Scientist: The target is the HTH-type transcriptional regulator NsrR: MRLTLYTDYSLRVLLYLGARNIEDLSTIKEISDAYGISKNHLMKVTHELGKLGYIETVRGRGGGIRLALKPKDIGIGKLVLQTEEDFYLVDCFNPESVGCIISPVCSLKGALNKALHAYIAVLDEYTLADFLHSKDELAALLFPDKR

The starting design is a 94-residue minibinder: NEEEAKRHTNRVLISEGRKALRKLKRKSAASKKALRAFARKVRKYEKLFTNIEGDDDDFHEMLQLYMEMKRVMKEYEEEHPEEAEEEEEEEQQQ

Predicted starting complex, target first:
């Protein structure tokens, strides 16, 4: 199982913003430079994070983005559920698939279902705040020109 | 007792989601709005999907339903990207 780049970049954006003061604004260029991620990808990611309510955008000169929620209120499990399109670990998890006649009684499918449930459950134990313990160290890496 | 209430809630959510999807597949004009409202409701209860307070089969079924609802809404938006264009055409034709 592999998370998409969309989910990965969403997590990185939120970590970046969480490492700043909550009222400070960041530009897409600043985040792009910090992680080496293209501005085009970050524009798409930040647009969707705004739709989901995780960030807010301030338009105009001197504008940018910032967290719209406190880090403790940003659940990692929920975020991953919202940003992933599917969790088809195997083809027979896809309801559009017609590939396997034993699916109604398949014990292997049951085991994989249990593994998927546990995966989401572990992520649900965390919020963004749980990953900001080293905020000063994160800030030193993400904001090297801060003075 | 609490487990029975959670299983009941899960079964109700599954039933309502399947009903909304059947309405959309019949291509009723009302089912679009109902599906979007239900998708928002399902997202409100997303914590139930990640809290593992049900058996694995209920969780999997709820997760697949949630993902299918997201997929159907995305497909609808791709097929009808001109909701704003439809509004402009109505204004121009008046």
């Amino acid at each position: 199982m592999r998370l998409t780049l969309y989910t990965d970049y969403s997590l990185r954006v939120l970590l970046y913003l969480g490492a700043r003061n909550i009222e400070d604004l960041s530009t897409i260029k600043e985040i792009s430079d910090a992680y080496g991620i293209s501005k085009n990808h970050l524009m798409k990611v930040t647009h969707e994070l705004g739709k989901l309510g995780y960030i807010e955008t301030v338009r105009g000169r001197g504008g940018g983005i910032r967290l719209a929620l406190k880090p403790k209120d940003i659940g990692i499990g929920k975020l991953v559920l919202q940003t992933e399109e599917d969790f088809y670990l195997v083809d027979c998890f896809n309801p559009e698939s017609v590939g396997c006649i034993i699916s109604p009684v398949c014990s292997l499918k049951g085991a994989l279902n249990k593994a998927l449930h546990a995966y989401i459950a572990v992520l649900d134990e965390y919020t963004l705040a749980d990953f900001l313990h080293s905020k000063d160290e994160l800030a030193a890496l993400l904001f090297p020109d801060k003075r | 007792n609490e487990e029975e209430a959670k299983r009941h809630t899960n079964r109700v959510l599954i039933s309502e989601g399947r009903k909304a999807l059947r309405k959309l597949k019949r291509k009723s004009a009302a089912s679009k709005k109902a599906l979007r409202a239900f998708a928002r409701k399902v997202r409100k209860y997303e914590k139930l999907f990640t809290n593992i307070e049900g058996d694995d089969d209920d969780f999997h079924e709820m997760l697949q339903l949630y993902m299918e609802m997201k997929r159907v809404m995305k497909e609808y938006e791709e097929e009808h990207p001109e909701e704003a264009e439809e509004e402009e055409e109505e204004e121009q034709q008046q």

How does it sit?

Colleague: The structures and outcomes here all come from computation, with nothing measured at the bench. The binder's third helix lays F59, H60, L63, Y66 and M67 across a surface that includes the target's L81, F87, F93, L116 and I120. Further along, binder K70 hydrogen-bonds to the target's backbone, and binder K74 pairs with target E85. The second helix contributes E46, F49 and T50.

Scientist: The first candidate carries F49M, in the binder's second helix. What happens?

Colleague: It is expected to enhance affinity. Methionine rests against target L81, as phenylalanine does, while binder T50 picks up target K78 and binder M67 reaches target E85. A flexible side chain may let the helices settle more comfortably. This becomes the parent, the best design so far, on which the next replacement is made.

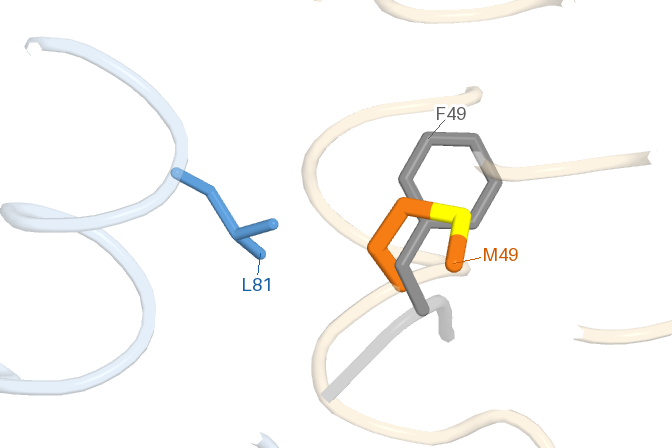
F49M beside target L81, with the old side chain in gray, the new one in orange and the target's residues in blue. Throughout, dashed lines are the polar contacts of just the one model drawn; a bond that most other predictions lack is treated as absent in the text.

Scientist: What about F59L, in the third helix?

Colleague: Expected affinity falls sharply. The parent's phenylalanine lies against target L116, H117 and I120, but with leucine there is no reliable placement of the binder. Leucine is hydrophobic too, so the ring's size and flat shape probably matter.

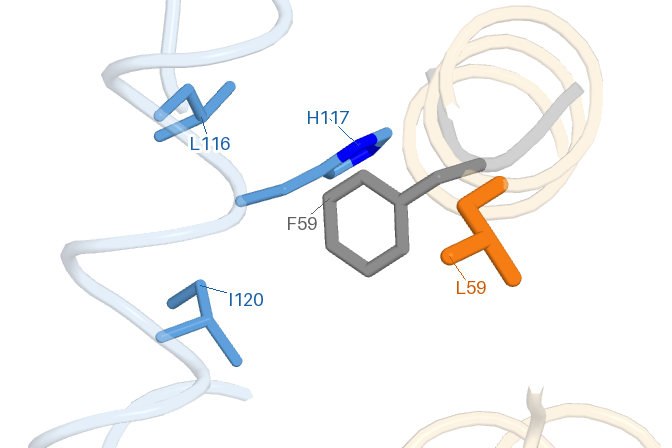
F59L with target L116, H117 and I120.

Scientist: And H60F, next door?

Colleague: That is expected to enhance affinity greatly. Histidine touches target F93 and hydrogen-bonds to target N113. Phenylalanine gives up the bond but keeps both neighbors and adds target K109 and L116, suggesting that this spot prefers a nonpolar ring. The binder also shifts: its E46 leaves target K78 and Q82, while its first-helix K6 meets target H117 and its T9 meets target I120 and A121. The parent now carries F49M and H60F.

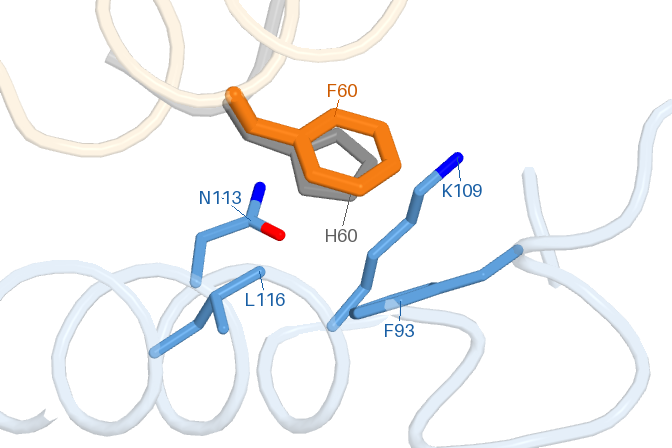
H60F among target F93, K109, N113 and L116.

Scientist: What does adding a hydroxyl with F60Y do?

Colleague: It is expected to reduce affinity. Tyrosine hydrogen-bonds to the backbone of target F93 but loses target L116. Binder D56 also loses its contacts with target N113 and K114 and its hydrogen bond to target H117. Accommodating the hydroxyl may cost more than the new bond returns.

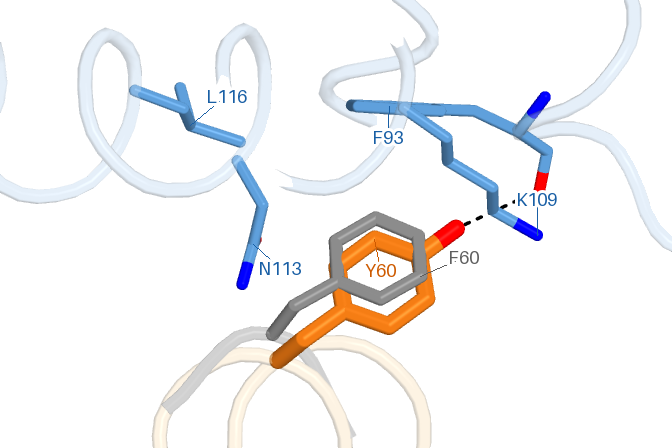
F60Y among target F93, K109, N113 and L116.

Scientist: How does A84E, in a binder loop, fare?

Colleague: Predicted affinity drops. Alanine has no lasting contact with the target, whereas glutamate forms a salt bridge with target K51. The contacts don't explain the decline, though exposed salt bridges often contribute little because water competes for both charges.

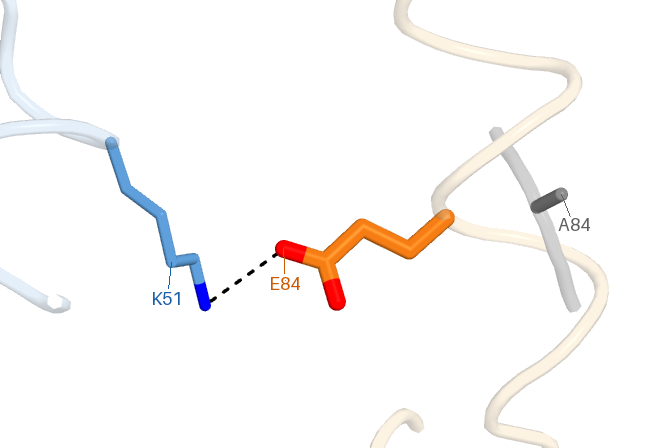
A84E near target K51, with the old binder laid onto the new pose.

Scientist: Back in the third helix, what comes of Y66D?

Colleague: A large reduction in affinity is expected. Tyrosine covers target L81, and with aspartate the binder finds no dependable position. A short, charged side chain is likely a poor partner for that leucine.

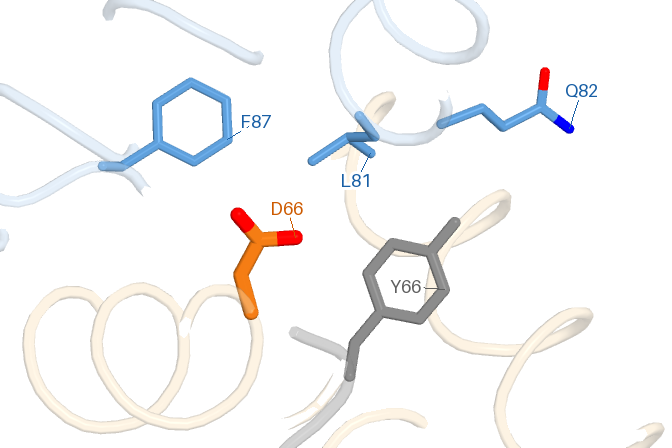
Y66D with target L81, Q82 and F87.

Scientist: And H8N, in the first helix?

Colleague: It is expected to reduce affinity substantially. Histidine hydrogen-bonds to target D124, while asparagine makes no steady contact. The binder moves, its K6 and T9 losing their packing on target H117, I120 and A121, and its E46 returning to target K78 and Q82. The histidine seems to help hold the first helix in place.

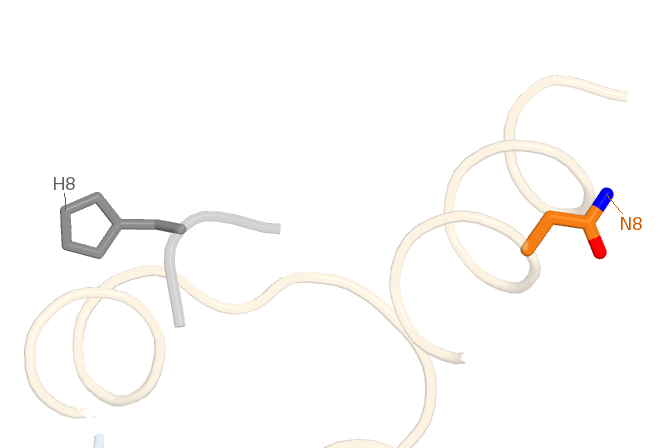
H8N, with the old binder laid onto the new pose and no target residue close enough to draw.

Scientist: What about an uncharged replacement at position 66, Y66S?

Colleague: Here too, expected affinity is far lower. The tyrosine that covers target L81 is gone, and no convincing arrangement emerges. Since serine and aspartate both do this, losing the large ring is a likelier cause than charge alone.

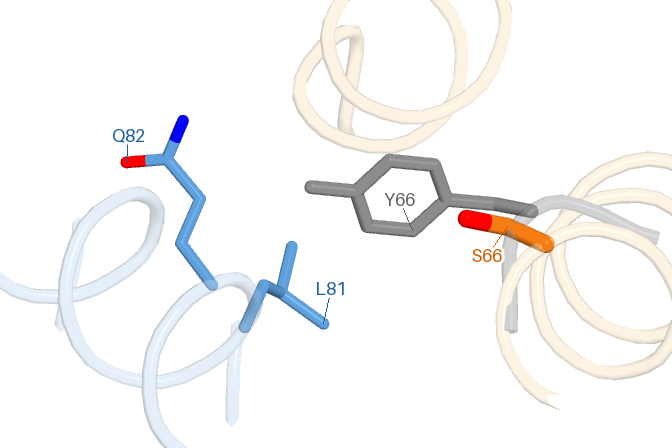
Y66S near target L81 and Q82.

Scientist: What follows from T50E, in the second helix?

Colleague: The prediction is reduced affinity. Neither the current parent's threonine nor the glutamate steadily touches the target. Elsewhere, binder M67 gains target L81 and binder E88 pairs with target K51, but binder F60 loses target L116. That loss may matter, though the link to position 50 is unclear.

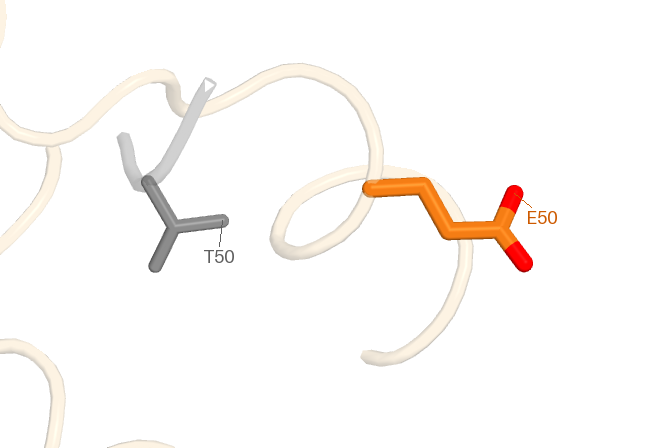
T50E, with the old binder laid onto the new pose and no target residue near enough to show.

Scientist: How does a bigger ring do, with F60W?

Colleague: Tryptophan is expected to reduce affinity. It keeps target F93, N113 and L116 but loses K109. As with tyrosine, binder D56 loses its hold on target N113, K114 and H117, and gains elsewhere, such as binder L13 on target L81, don't compensate. Both larger rings may crowd a space that phenylalanine fits.

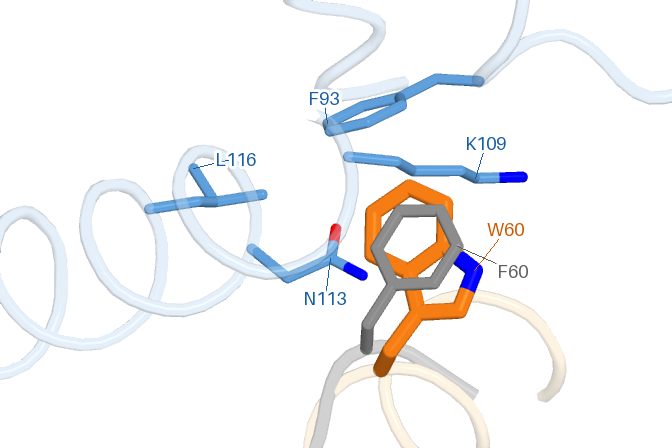
F60W among target F93, K109, N113 and L116.

Scientist: And M67A, in the third helix?

Colleague: Weaker binding is expected. Methionine stretches along the target's loop at E85, D86 and F87, whereas alanine reaches only F87. Binder Q64 picks up target Y88, apparently too little to make up for the lost coverage.

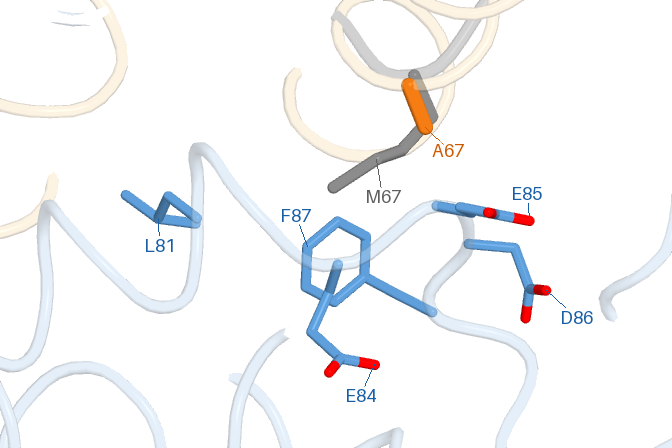
M67A beside target L81, E84, E85, D86 and F87.

Scientist: What does F59L do now that the parent has F60?

Colleague: It is again expected to reduce affinity severely. Phenylalanine here sits on target H117 and I120, and leucine leaves the binder's position uncertain. The neighboring ring does not appear to stand in for it.

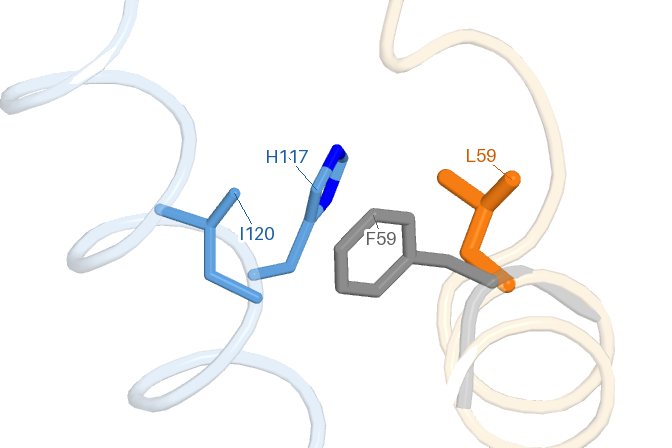
F59L with target H117 and I120.

Scientist: Suppose the position stays aromatic, with F59Y?

Colleague: Predicted affinity falls steeply. Tyrosine still touches target H117 and I120, but the binder shifts. Its K6 and T9 lose their packing, and its E46 returns to target Q82. The hydroxyl may be hard to fit without displacing the first helix.

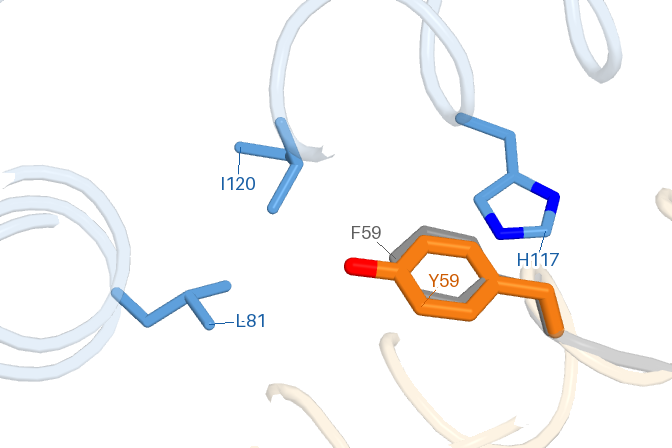
F59Y with target L81, H117 and I120.

Scientist: What is the effect of A5M, early in the first helix?

Colleague: The candidate is expected to have lower affinity. Alanine touches target E125, and methionine extends that to target A121 and V122. These contacts don't account for the result, so more touching surface is no guarantee of improvement.

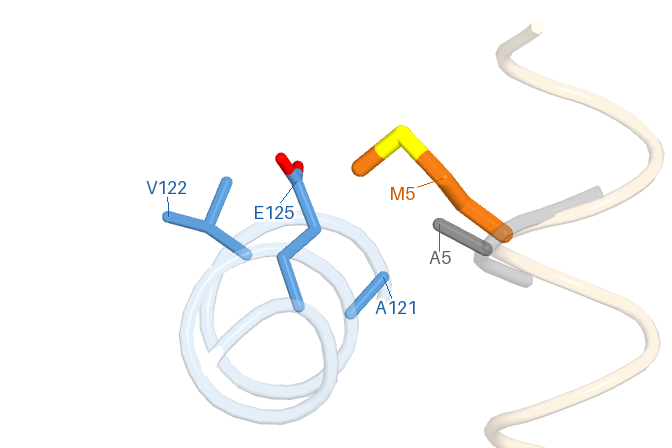
A5M beside target A121, V122 and E125.

Scientist: And F59I?

Colleague: A major loss of affinity is expected. With isoleucine replacing the ring on target H117 and I120, no trustworthy complex is predicted. Taken with leucine and tyrosine, this suggests the site needs a flat ring without a polar tip.

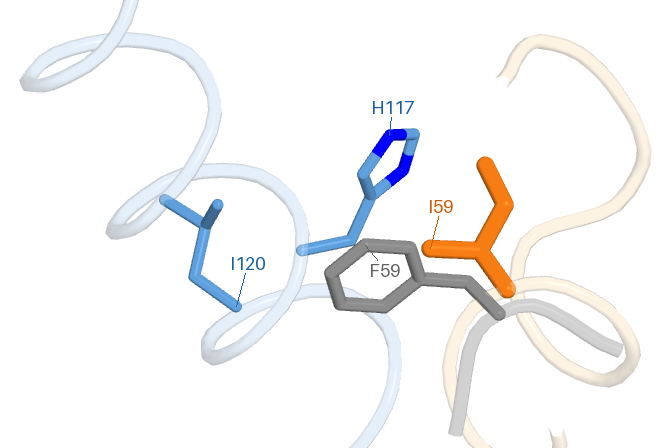
F59I with target H117 and I120.

Scientist: How about E16Y, in the first helix?

Colleague: It is expected to reduce affinity markedly. Glutamate forms a salt bridge with target K78 and a hydrogen bond to target Q82. Tyrosine touches both and adds target L81, but makes neither bond. Binder K19 no longer sits close to the like-charged target K78, yet that relief seems outweighed by the lost polar pairing.

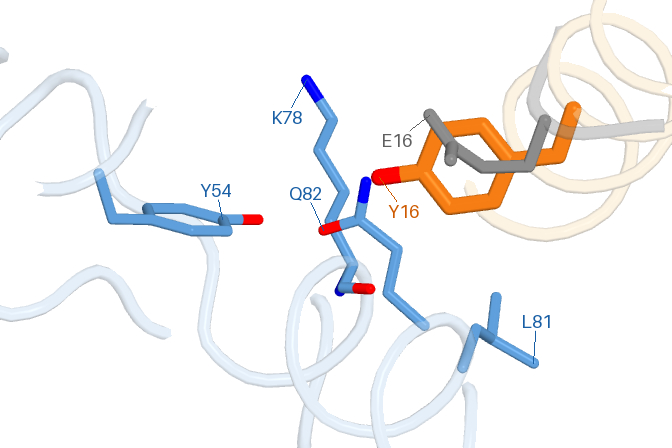
E16Y among target Y54, K78, L81 and Q82.

Scientist: Which design is best overall?

Colleague: The one with F49M and H60F, which has a confidently modelled interface and is expected to bind far more strongly than the start. Its sequence is: NEEEAKRHTNRVLISEGRKALRKLKRKSAASKKALRAFARKVRKYEKLMTNIEGDDDDFFEMLQLYMEMKRVMKEYEEEHPEEAEEEEEEEQQQ

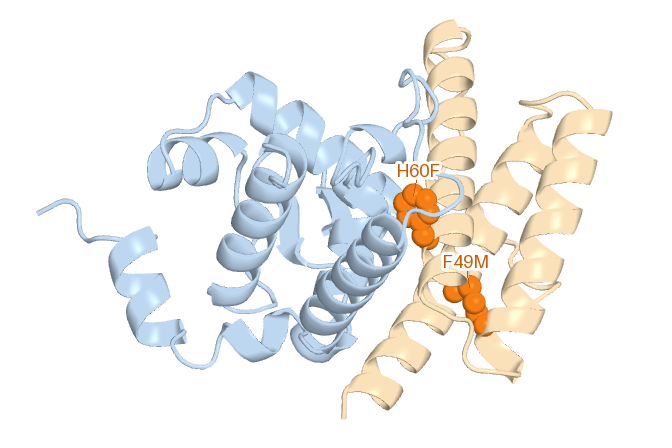
The whole final complex, with the target in pale blue, the binder in pale orange and the side chains that differ from the start as orange spheres.

Scientist: So what does this target want from a binder?

Colleague: The predictions favor a hydrophobic face on the third helix, with phenylalanine at 59 against target H117 and I120, and another at 60 against target F93 and L116. They also favor tyrosine at 66 over target L81 and a long side chain such as methionine at 67 along the target's loop. Methionine is preferred to phenylalanine at binder position 49, although it has no steady target contact in the final design.

On the first helix, they favor specific polar partners: H8 for target D124, and E16 for target K78 and Q82. They weigh against leucine, isoleucine or tyrosine at 59, larger rings at 60, small polar residues at 66 and alanine at 67. Added bulk at 5 and glutamate at 50 or 84 are also disfavored, even though each brings new contacts.